# An antibody Fv against a Hyphomonas excisionase

The target is an excisionase from Hyphomonas sp., or possibly one domain of it. Its binding site combines helices, loops and a short stretch of strand. The structures and outcomes here are all computed, so treat them as plausible predictions rather than measurements.

Target sequence: MDDVIERLERIERLLAEQAAQPRYLDTRQASELTGIATVTLERWRVDGEGPPYVKLGRLVKYRTTDLHEFMGARLFGST

Starting design: VH: QVQLVQSGAEVKKPGASVKVSCKASGYTFTKNNIHWVRQAPGQRLEWMGWINPNFGNTRYSQKFQDRVTITRDTSTTTAYMELSSLRSEDTAVYYCALKPFALGGNVLAIWGQGTMVTVSS VL: DIVMTQSPDSLAVSLGERATINCKSSQSLHDPDLDFDSLAWYQQKPGQPPNLLIYWASTRASGVPDRFSGSGSGTDFTLTISSLQAEDVAVYYCHQGLGGTSTFGGGTKVEIK

Computed backbone of the complex, before any changes:
Amino acid sequence: MDDVIERLERIERLLAEQAAQPRYLDTRQASELTGIATVTLERWRVDGEGPPYVKLGRLVKYRTTDLHEFMGARLFGST
Amino acid sequence: QVQLVQSGAEVKKPGASVKVSCKASGYTFTKNNIHWVRQAPGQRLEWMGWINPNFGNTRYSQKFQDRVTITRDTSTTTAYMELSSLRSEDTAVYYCALKPFALGGNVLAIWGQGTMVTVSS
Amino acid sequence: DIVMTQSPDSLAVSLGERATINCKSSQSLHDPDLDFDSLAWYQQKPGQPPNLLIYWASTRASGVPDRFSGSGSGTDFTLTISSLQAEDVAVYYCHQGLGGTSTFGGGTKVEIK
């Protein structure tokens, strides 16, 4: 019971953060949103892992909704 | 429906090249890597490499890196695997497979039907 | 290169009995950044492509019957079929996906005794 409530509160917090966040985030901002180290996000791009990323001009960006989907899969073990 | 549909069987001579296609549908092509895996008759599965379809960057197995080229065409949502300098031991079924971005560890959730490539003199 | 070793090479099991397949890796498959083991199990029936059964060592893929279970950690992993059915006749492969590369085990052929 308490574990389910904690998970629901975390999901609600993530959804509220998504509504307030820019649509696209750089690697540092993605790190802050997800709690994943920037070096890990960068290594995952080389390893073919982690959240999808896009190119906007010369910059690598993460779509906020993709970050939330990635984090949701980790929270519940599968999607 | 998420689906990977591969090109048909090929017969090649030693020294030639083969290019196998993998048409993806039912998901966002650019968000999920495509892997290539082959299987010679009676042998184990053998990973060849992957492509990130958004940027076209690749990672290859050390065994194949000198002979394999993986590409894609985002407008047709199709990935390609080209293997050059074919030898008889390259006779195998070649599979493409979808790695969902949320499933870390190169988890290959959906597989194409396979393409038989026969290399004979 | 991470070597994946499966045992046994083949296994004959009576209908309704337990089948157990082992897989060992030459290095730990634990991913410290994701806190899971990068090990998956695939089933391949004759004339078909492989089919995902288990990922992250113990997570059952969607649509996979609950008679299939995965266990183990680090370097030692097990696939268990608790009550073998006729449709489970196949070759089973373990797979590691650590560090951006992949390696499959040699396969285990499961047959009806």
């Amino acid at each position: 019971m308490d574990d389910v409530i904690e998970r629901l509160e975390r999901i609600e917090r993530l959804l509220a953060e998504q509504a307030a966040q820019p649509r696209y985030l750089d690697t540092r901002q993605a790190s802050e949103l997800t709690g994943i180290a920037t070096v890990t996000l960068e290594r995952w791009r080389v390893d073919g892992e982690g959240p999808p990323y896009v190119k906007l001009g010369r910059l690598v960006k993460y779509r906020t909704t993709d970050l939330h989907e990635f984090m949701g899969a980790r929270l519940f073990g599968s999607t | 429906q998420v689906q990977l549909v591969q090109s048909g069987a090929e017969v090649k001579k030693p020294g030639a090249s083969v290019k196998v296609s993998c048409k993806a549908s039912g998901y966002t092509f650019t968000k999920n890597n495509i892997h290539w895996v082959r299987q010679a008759p009676g042998q184990r599965l053998e990973w060849m490499g992957w492509i990130n379809p958004n940027f076209g960057n690749t990672r290859y197995s050390q065994k194949f890196q000198d002979r394999v080229t993986i590409t894609r065409d985002t407008s047709t949502t199709t990935a390609y695997m080209e293997l050059s300098s074919l030898r008889s031991e390259d006779t195998a079924v070649y599979y493409c497979a979808l790695k969902p971005f949320a499933l870390g560890g190169n988890v290959l959730a959906i597989w194409g039907q396979g393409t038989m490539v026969t290399v004979s003199s | 290169d991470i070597v994946m070793t499966q045992s046994p090479d083949s296994l004959a099991v009576s209908l309704g009995e337990r089948a157990t397949i082992n897989c060992k890796s030459s290095q730990s498959l634990h991913d410290p950044d994701l806190d899971f083991d990068s090990l998956a199990w695939y089933q391949q029936k004759p004339g078909q492509p492989p089919n995902l059964l288990i990922y992250w060592a113990s997570t059952r893929a969607s649509g996979v019957p609950d008679r299939f279970s995965g266990s183990g950690s680090g370097t030692d992993f097990t696939l268990t079929i608790s009550s073998l059915q006729a449709e489970d006749v196949a070759v089973y492969y373990c797979h590691q996906g650590l560090g951006g590369t992949s390696t499959f085990g040699g396969g285990t052929k499961v047959e009806i005794k």

Numbering runs sequentially along each chain, without a standard antibody scheme. Binder residues are labelled VH or VL, and unlabelled residues belong to the target. The site includes a helical stretch from Thr40 to Asp47, a loop from Gly48 to Tyr53, strand residues Val54 and Lys55, and a helical face from Asp66 to Arg74.

Each round tests a mutation on the reference, meaning the best design so far, which at first is the starting design.

## Round 1: VH Gly105Ala

Following VH Gly105Ala, how does the binder compare with the reference in predicted binding?

Result: It is predicted to bind comparably, so the reference stands. This CDR-H3 residue hydrogen bonds to Glu49 through its backbone, which alanine does too. The added methyl group appears to be tolerated, and new packing between VL Trp56 and Arg74 brings no clear benefit.

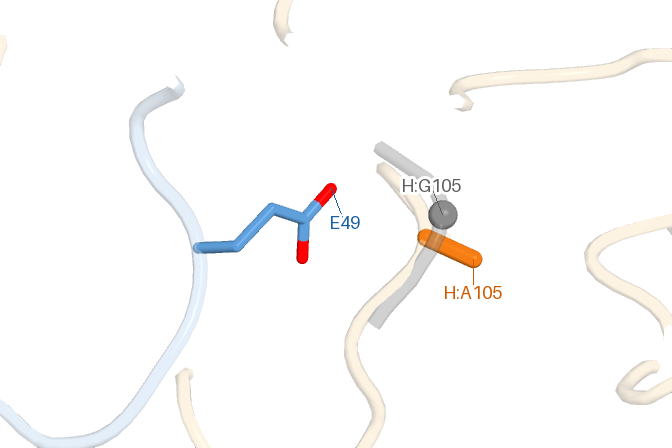
VH Gly105Ala beside Glu49, with the old side chain gray, the new one orange and target residues blue. These views use one predicted model apiece and draw its polar contacts as dashes; the description keeps to bonds found in a majority of the models.

## Round 2: VH Phe55Val

How would you describe the modelled binding of the VH Phe55Val variant relative to the reference?

Result: It is modelled to bind more tightly and becomes the reference. In CDR-H2, phenylalanine lies against Tyr53, Val54 and Lys55, while valine keeps only Tyr53 and Lys55. VH Lys31 also stops packing against Asp66, and VL Leu34 against Arg74. These losses do not explain the gain, though a compact hydrophobic group may sit more easily against the strand.

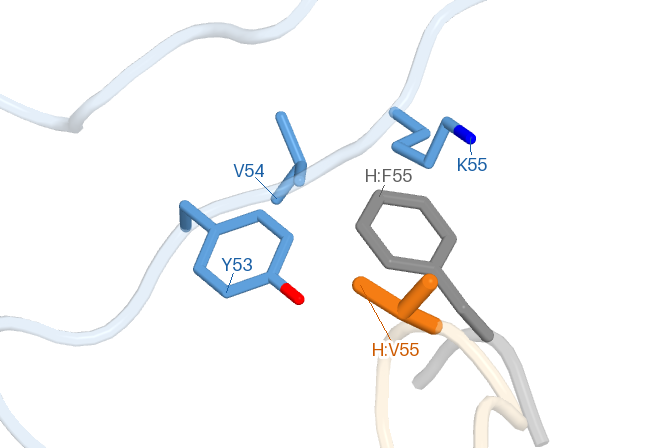
VH Phe55Val with target residues Tyr53, Val54 and Lys55.

## Round 3: VH Asn54Ser

If you tried VH Asn54Ser, what outcome for binding would you anticipate?

Result: An improvement is predicted, and serine is carried forward alongside VH Val55. Both asparagine and serine hydrogen bond to the backbone of Tyr53. With serine, VH Val55 reaches Val54, VH Lys31 packs against Asp66 again, and VL Trp56 meets Ser78. The shorter side chain may let CDR-H2 settle closer while preserving the bond.

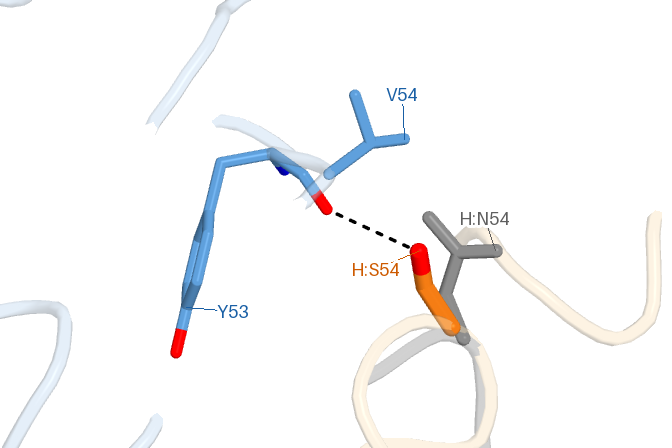
VH Asn54Ser with target residues Tyr53 and Val54.

## Round 4: VH Lys31Phe

Does VH Lys31Phe reduce the binder's predicted affinity for the target?

Result: Yes, predicted affinity falls sharply, and the mutation is dropped. This CDR-H1 lysine rests against Pro52 and Asp66 and forms salt bridges with Asp66 and Glu69. The phenylalanine variant cannot be placed on the target with confidence, so its contacts are unknown. Losing the positive charge beside an acidic patch probably contributes, and the bulky ring may add to the cost.

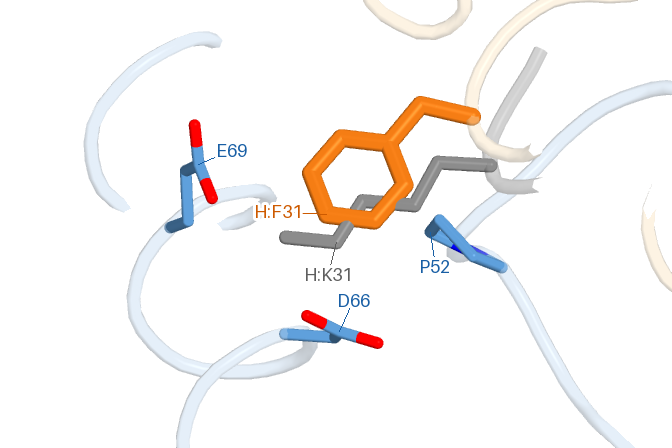
VH Lys31Phe with target residues Pro52, Asp66 and Glu69.

## Round 5: VH Asn33Leu

After VH Asn33Leu, how does computed binding compare with that of the reference?

Result: Computed binding is comparable, and asparagine stays. In CDR-H1, its hydrogen bond to the Gly48 backbone gives way to leucine packing against the same residue. Packing of VH Lys31 against Asp66 and of VL Trp56 against Ser78 is lost. A nonpolar side chain of similar size apparently can substitute for the polar contact.

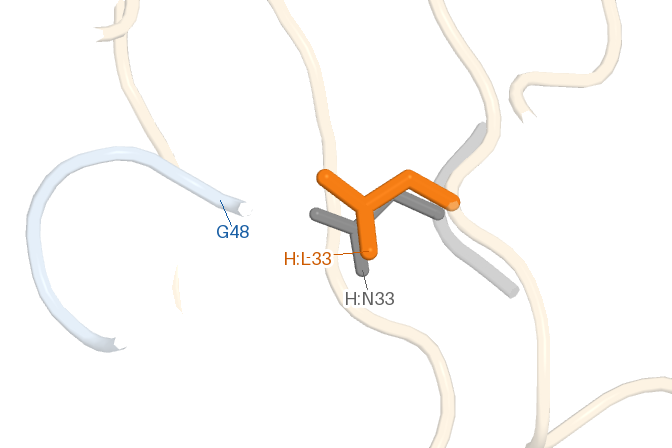
VH Asn33Leu with target residue Gly48.

## Round 6: VH Trp50Leu

How is the VH Trp50Leu variant expected to bind relative to the reference?

Result: It is expected to bind far more weakly and is set aside. The CDR-H2 tryptophan spans Val46, Asp47 and Gly48, where a helix ends and the loop begins. Leucine reaches only Gly48. The salt bridge from VH Lys31 to Glu69 and the contact of VL Trp56 with Ser78 also disappear. Hydrophobic character alone seems unable to replace the broad, flat ring.

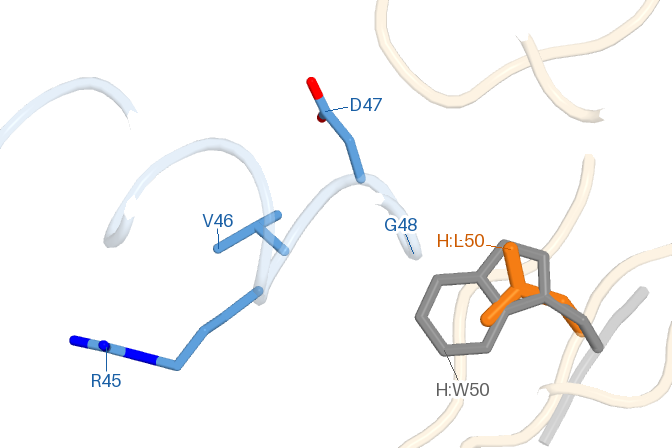
VH Trp50Leu with target residues Arg45, Val46, Asp47 and Gly48.

## Round 7: VL Gly100Ser

What would you anticipate for binding if you introduced VL Gly100Ser?

Result: A decline is predicted, so glycine remains. This CDR-L3 glycine only grazes Asp47, whereas serine packs against it. Meanwhile, VH Arg59 loses its salt bridge to that same aspartate. The added side chain may disturb the charge pair, trading it for a less useful contact.

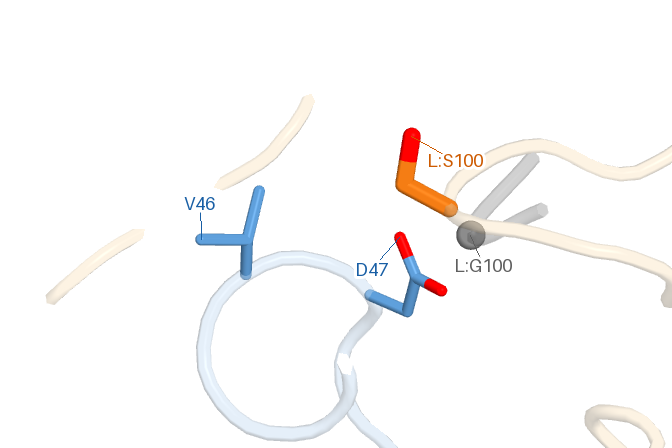
VL Gly100Ser with target residues Val46 and Asp47.

## Round 8: VH Lys31Glu

Is affinity for the target predicted to drop with VH Lys31Glu?

Result: Yes, modelled affinity decreases, and lysine is kept. Glutamate places a negative charge near Asp66 and Glu69, where lysine forms salt bridges, and gives up the packing against Pro52 and Asp66. Elsewhere, VH Val55 leaves Val54 and VL Trp56 gains Gly77. Replacing attraction with repulsion is the likely cause.

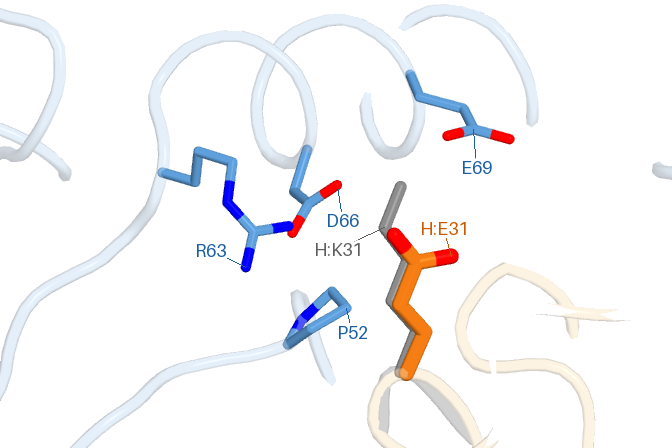
VH Lys31Glu with target residues Pro52, Arg63, Asp66 and Glu69.

## Round 9: VH Trp50His

With VH Trp50His in place, how does predicted binding compare with that of the reference?

Result: The variant is predicted to bind much worse and is not kept. Histidine only brushes Asp47 and Gly48, where tryptophan covers both as well as Val46. VH Arg59 loses a hydrogen bond to the Val46 backbone, VH Lys31 loses its salt bridge to Glu69, and VL Trp56 shifts from Ser78 to Gly77. Together with the leucine result, this suggests that the position needs tryptophan's large surface, which a small aromatic ring cannot supply.

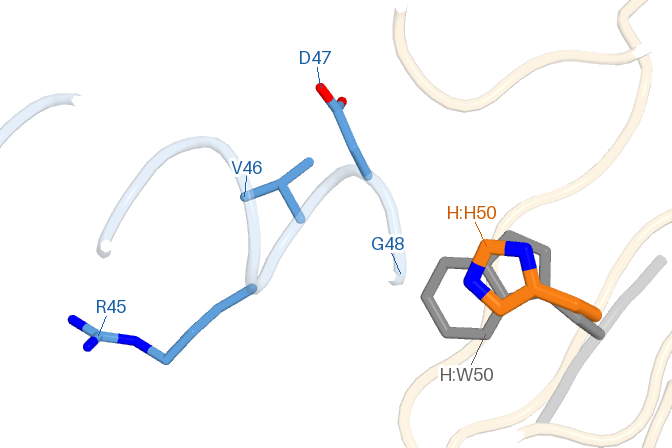
VH Trp50His with target residues Arg45, Val46, Asp47 and Gly48.

## Round 10: VL Tyr55Leu

How would you describe the computed binding of VL Tyr55Leu against that of the reference?

Result: It is computed to bind much as the reference does, so tyrosine stays. This framework residue makes only glancing contact with Ser78, near the end of the target chain, and leucine has no persistent target contact. Tyrosine's ring and hydroxyl thus appear dispensable when a hydrophobic side chain replaces them.

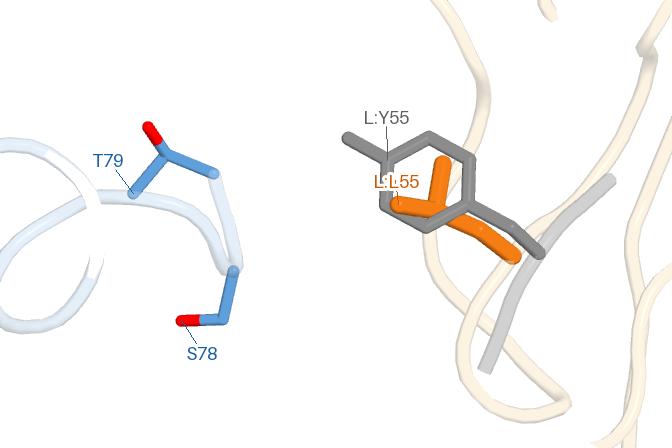
VL Tyr55Leu with target residues Ser78 and Thr79.

## Round 11: VH Asn33Gly

If you made VH Asn33Gly, what change in binding would you expect?

Result: A large decline is predicted, and the mutation is discarded. Glycine loses the hydrogen bond to the Gly48 backbone and offers no stable contact in its place. VH Lys31 also comes away from Pro52, VH Phe101 from Glu69, and VH Arg59 from the Val46 backbone. Since leucine is tolerated here, the likely problem is an empty space or a looser CDR-H1, more than the missing bond itself.

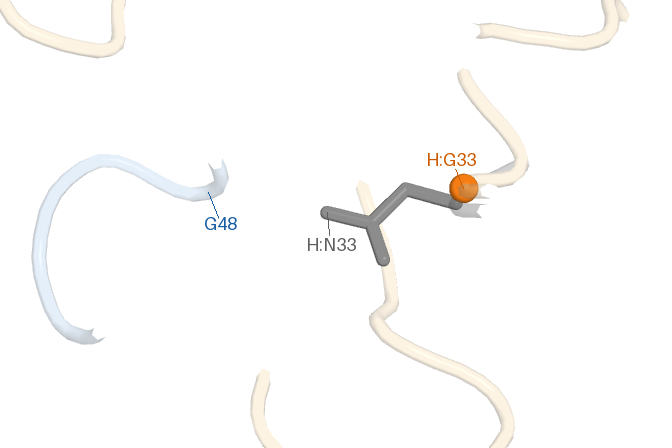
VH Asn33Gly with target residue Gly48.

## Round 12: VL Tyr55Glu

Does VL Tyr55Glu lower the binder's computed affinity?

Result: Yes, computed affinity drops steeply, and the reference is unchanged. Like leucine, glutamate gives up the faint contact with Ser78, so that loss cannot explain the difference. VH Lys31 loses its salt bridge to Glu69, and VL Trp56 leaves Ser78. A charge at this framework position may unsettle the packing that supports the binding loops.

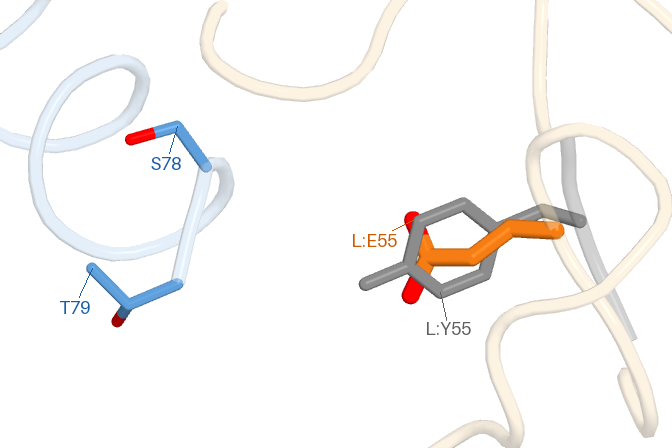
VL Tyr55Glu with target residues Ser78 and Thr79.

## Round 13: VL Tyr55Asn

Following VL Tyr55Asn, how does the binder's modelled binding compare with that of the reference?

Result: It is modelled to bind worse, so asparagine is not adopted. It makes no lasting target contact where tyrosine grazes Ser78, and the salt bridge between VH Lys31 and Glu69 is again lost. The predicted cost is smaller than for glutamate, suggesting that a small polar group suits this position poorly and a negative charge suits it even less.

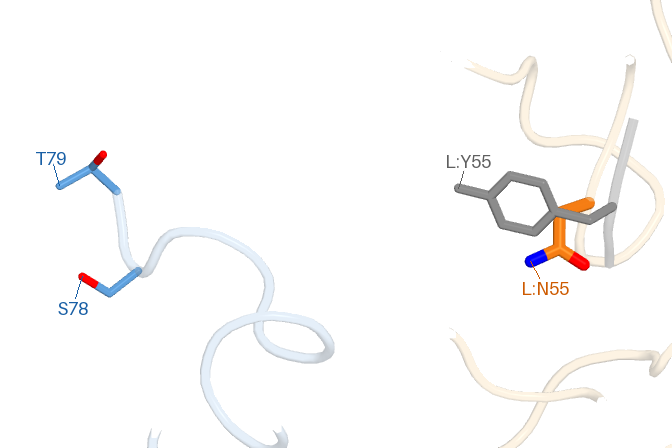
VL Tyr55Asn with target residues Ser78 and Thr79.

## Round 14: VL Tyr55Trp

How is the VL Tyr55Trp variant predicted to bind relative to the reference?

Result: It is predicted to bind about as well, and tyrosine is retained. Tryptophan packs against Gly77 in place of tyrosine's light touch on Ser78. VL Trp56 gains Arg74, while VH Val55 loses Val54. Across the variants tried, hydrophobic bulk seems to matter more here than direct contact with the target.

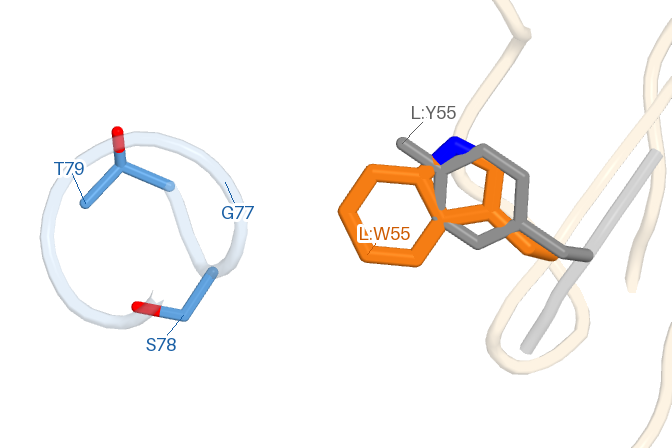
VL Tyr55Trp with target residues Gly77, Ser78 and Thr79.

## Round 15: VH Asn106Gly

If you tried VH Asn106Gly, what would you anticipate for binding?

Result: An improvement is predicted, and this variant becomes the reference, keeping VH Ser54 and VH Val55. The CDR-H3 backbone hydrogen bond to Glu49 survives, and VH Lys99 now packs against Glu49 as well as forming a salt bridge with it. Glycine may give the loop room or flexibility to close around the glutamate. The gain comes despite lost contacts from VH Lys31 to Asp66 (packing only), VH Arg59 to the Val46 backbone, and VL Trp56 to Ser78.

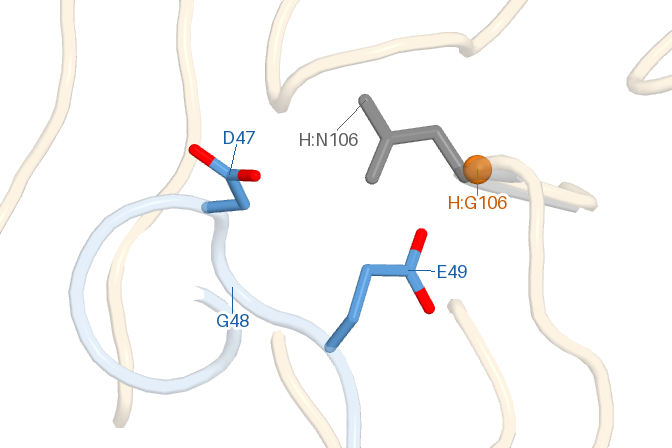
VH Asn106Gly with target residues Asp47, Gly48 and Glu49.

## Round 16: VH Lys31Asp

Does VH Lys31Asp reduce predicted affinity for the target?

Result: Yes, predicted affinity decreases, so lysine stays. Aspartate keeps the packing against Pro52 and finds a salt bridge with Arg63, but it gives up those with Asp66 and Glu69 and sits close to the negative Asp66. The new pairing apparently does not compensate. Every replacement tried here is consistent with a preference for positive charge.

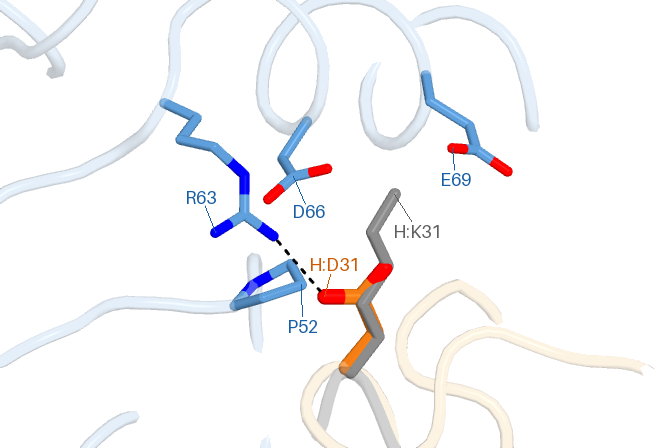
VH Lys31Asp with target residues Pro52, Arg63, Asp66 and Glu69.

## Round 17: VH Asn52Trp

After VH Asn52Trp, how does expected binding compare with that of the reference?

Result: The variant is expected to bind worse and is dropped. This CDR-H2 asparagine only skims Tyr53, whereas tryptophan lies along Gly48, Glu49, Pro51, Pro52 and Tyr53. The wider contact does not explain the decline. The large ring may crowd the loop or cover polar groups without giving them hydrogen-bonding partners.

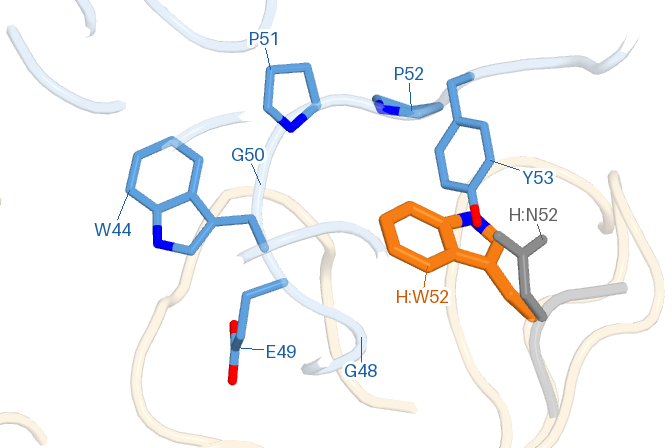
VH Asn52Trp with target residues Trp44 and Gly48 through Tyr53.

## Round 18: VL Leu34Val

How would you describe the modelled binding of the VL Leu34Val variant relative to the reference?

Result: It is modelled to bind about the same, and leucine remains. In CDR-L1, leucine packs against Trp44 and Arg74, while the shorter valine makes only marginal contact with Trp44. VL Asp31 gains a salt bridge with Arg43, which may offset the lost packing.

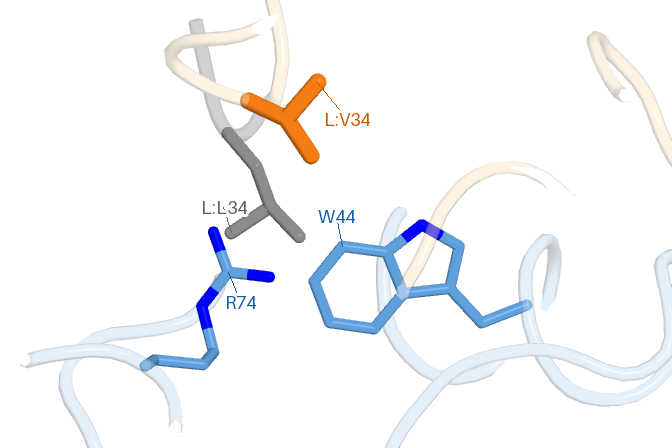
VL Leu34Val with target residues Trp44 and Arg74.

## The final design

The best design is the one from round 15, carrying VH Asn54Ser + Phe55Val + Asn106Gly. It is predicted to bind far better than the starting design, and its interface is modelled with confidence.

Final design: VH: QVQLVQSGAEVKKPGASVKVSCKASGYTFTKNNIHWVRQAPGQRLEWMGWINPSVGNTRYSQKFQDRVTITRDTSTTTAYMELSSLRSEDTAVYYCALKPFALGGGVLAIWGQGTMVTVSS VL: DIVMTQSPDSLAVSLGERATINCKSSQSLHDPDLDFDSLAWYQQKPGQPPNLLIYWASTRASGVPDRFSGSGSGTDFTLTISSLQAEDVAVYYCHQGLGGTSTFGGGTKVEIK

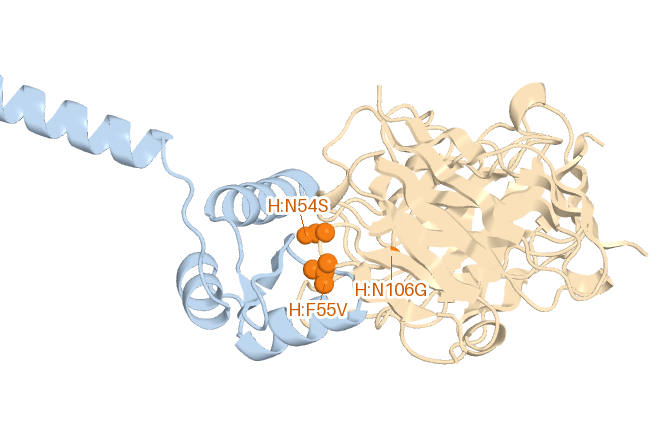
The whole final complex, with the target pale blue, the binder pale orange and the side chains that differ from the start as orange spheres.

## What this target wants from a binder

The predictions favor positive charge facing the target's acidic residues. VH Lys31 pairs with Asp66 and Glu69, and every replacement tried lowers predicted binding. VH Arg59 pairs with Asp47 and VH Lys99 with Glu49. Further contacts come from VH Phe101 against Pro52, Glu69 and Phe70, and from VL Asp33 at Thr40 and Arg43. Apart from VH Lys31, these residues are never mutated, so their importance is inferred from the structure.

Around Val46 to Gly48, the predictions favor the broad ring of VH Trp50 and a space-filling side chain at VH 33, either asparagine or leucine. Smaller residues do better nearby: serine at VH 54 for the Tyr53 backbone, valine at VH 55 against Tyr53 and Lys55, and glycine at VH 106, whose backbone joins that of VH 105 in holding Glu49. There is some latitude at VH 105 (glycine or alanine), VL 34 (leucine or valine) and VL 55 (tyrosine, leucine or tryptophan).

The predictions argue against acidic residues or phenylalanine at VH 31, smaller side chains at VH 50, glycine at VH 33, and asparagine or glutamate at VL 55. They also disfavor added bulk at VH 52 and VL 100, where the replacements tried touch more of the target yet lower predicted binding.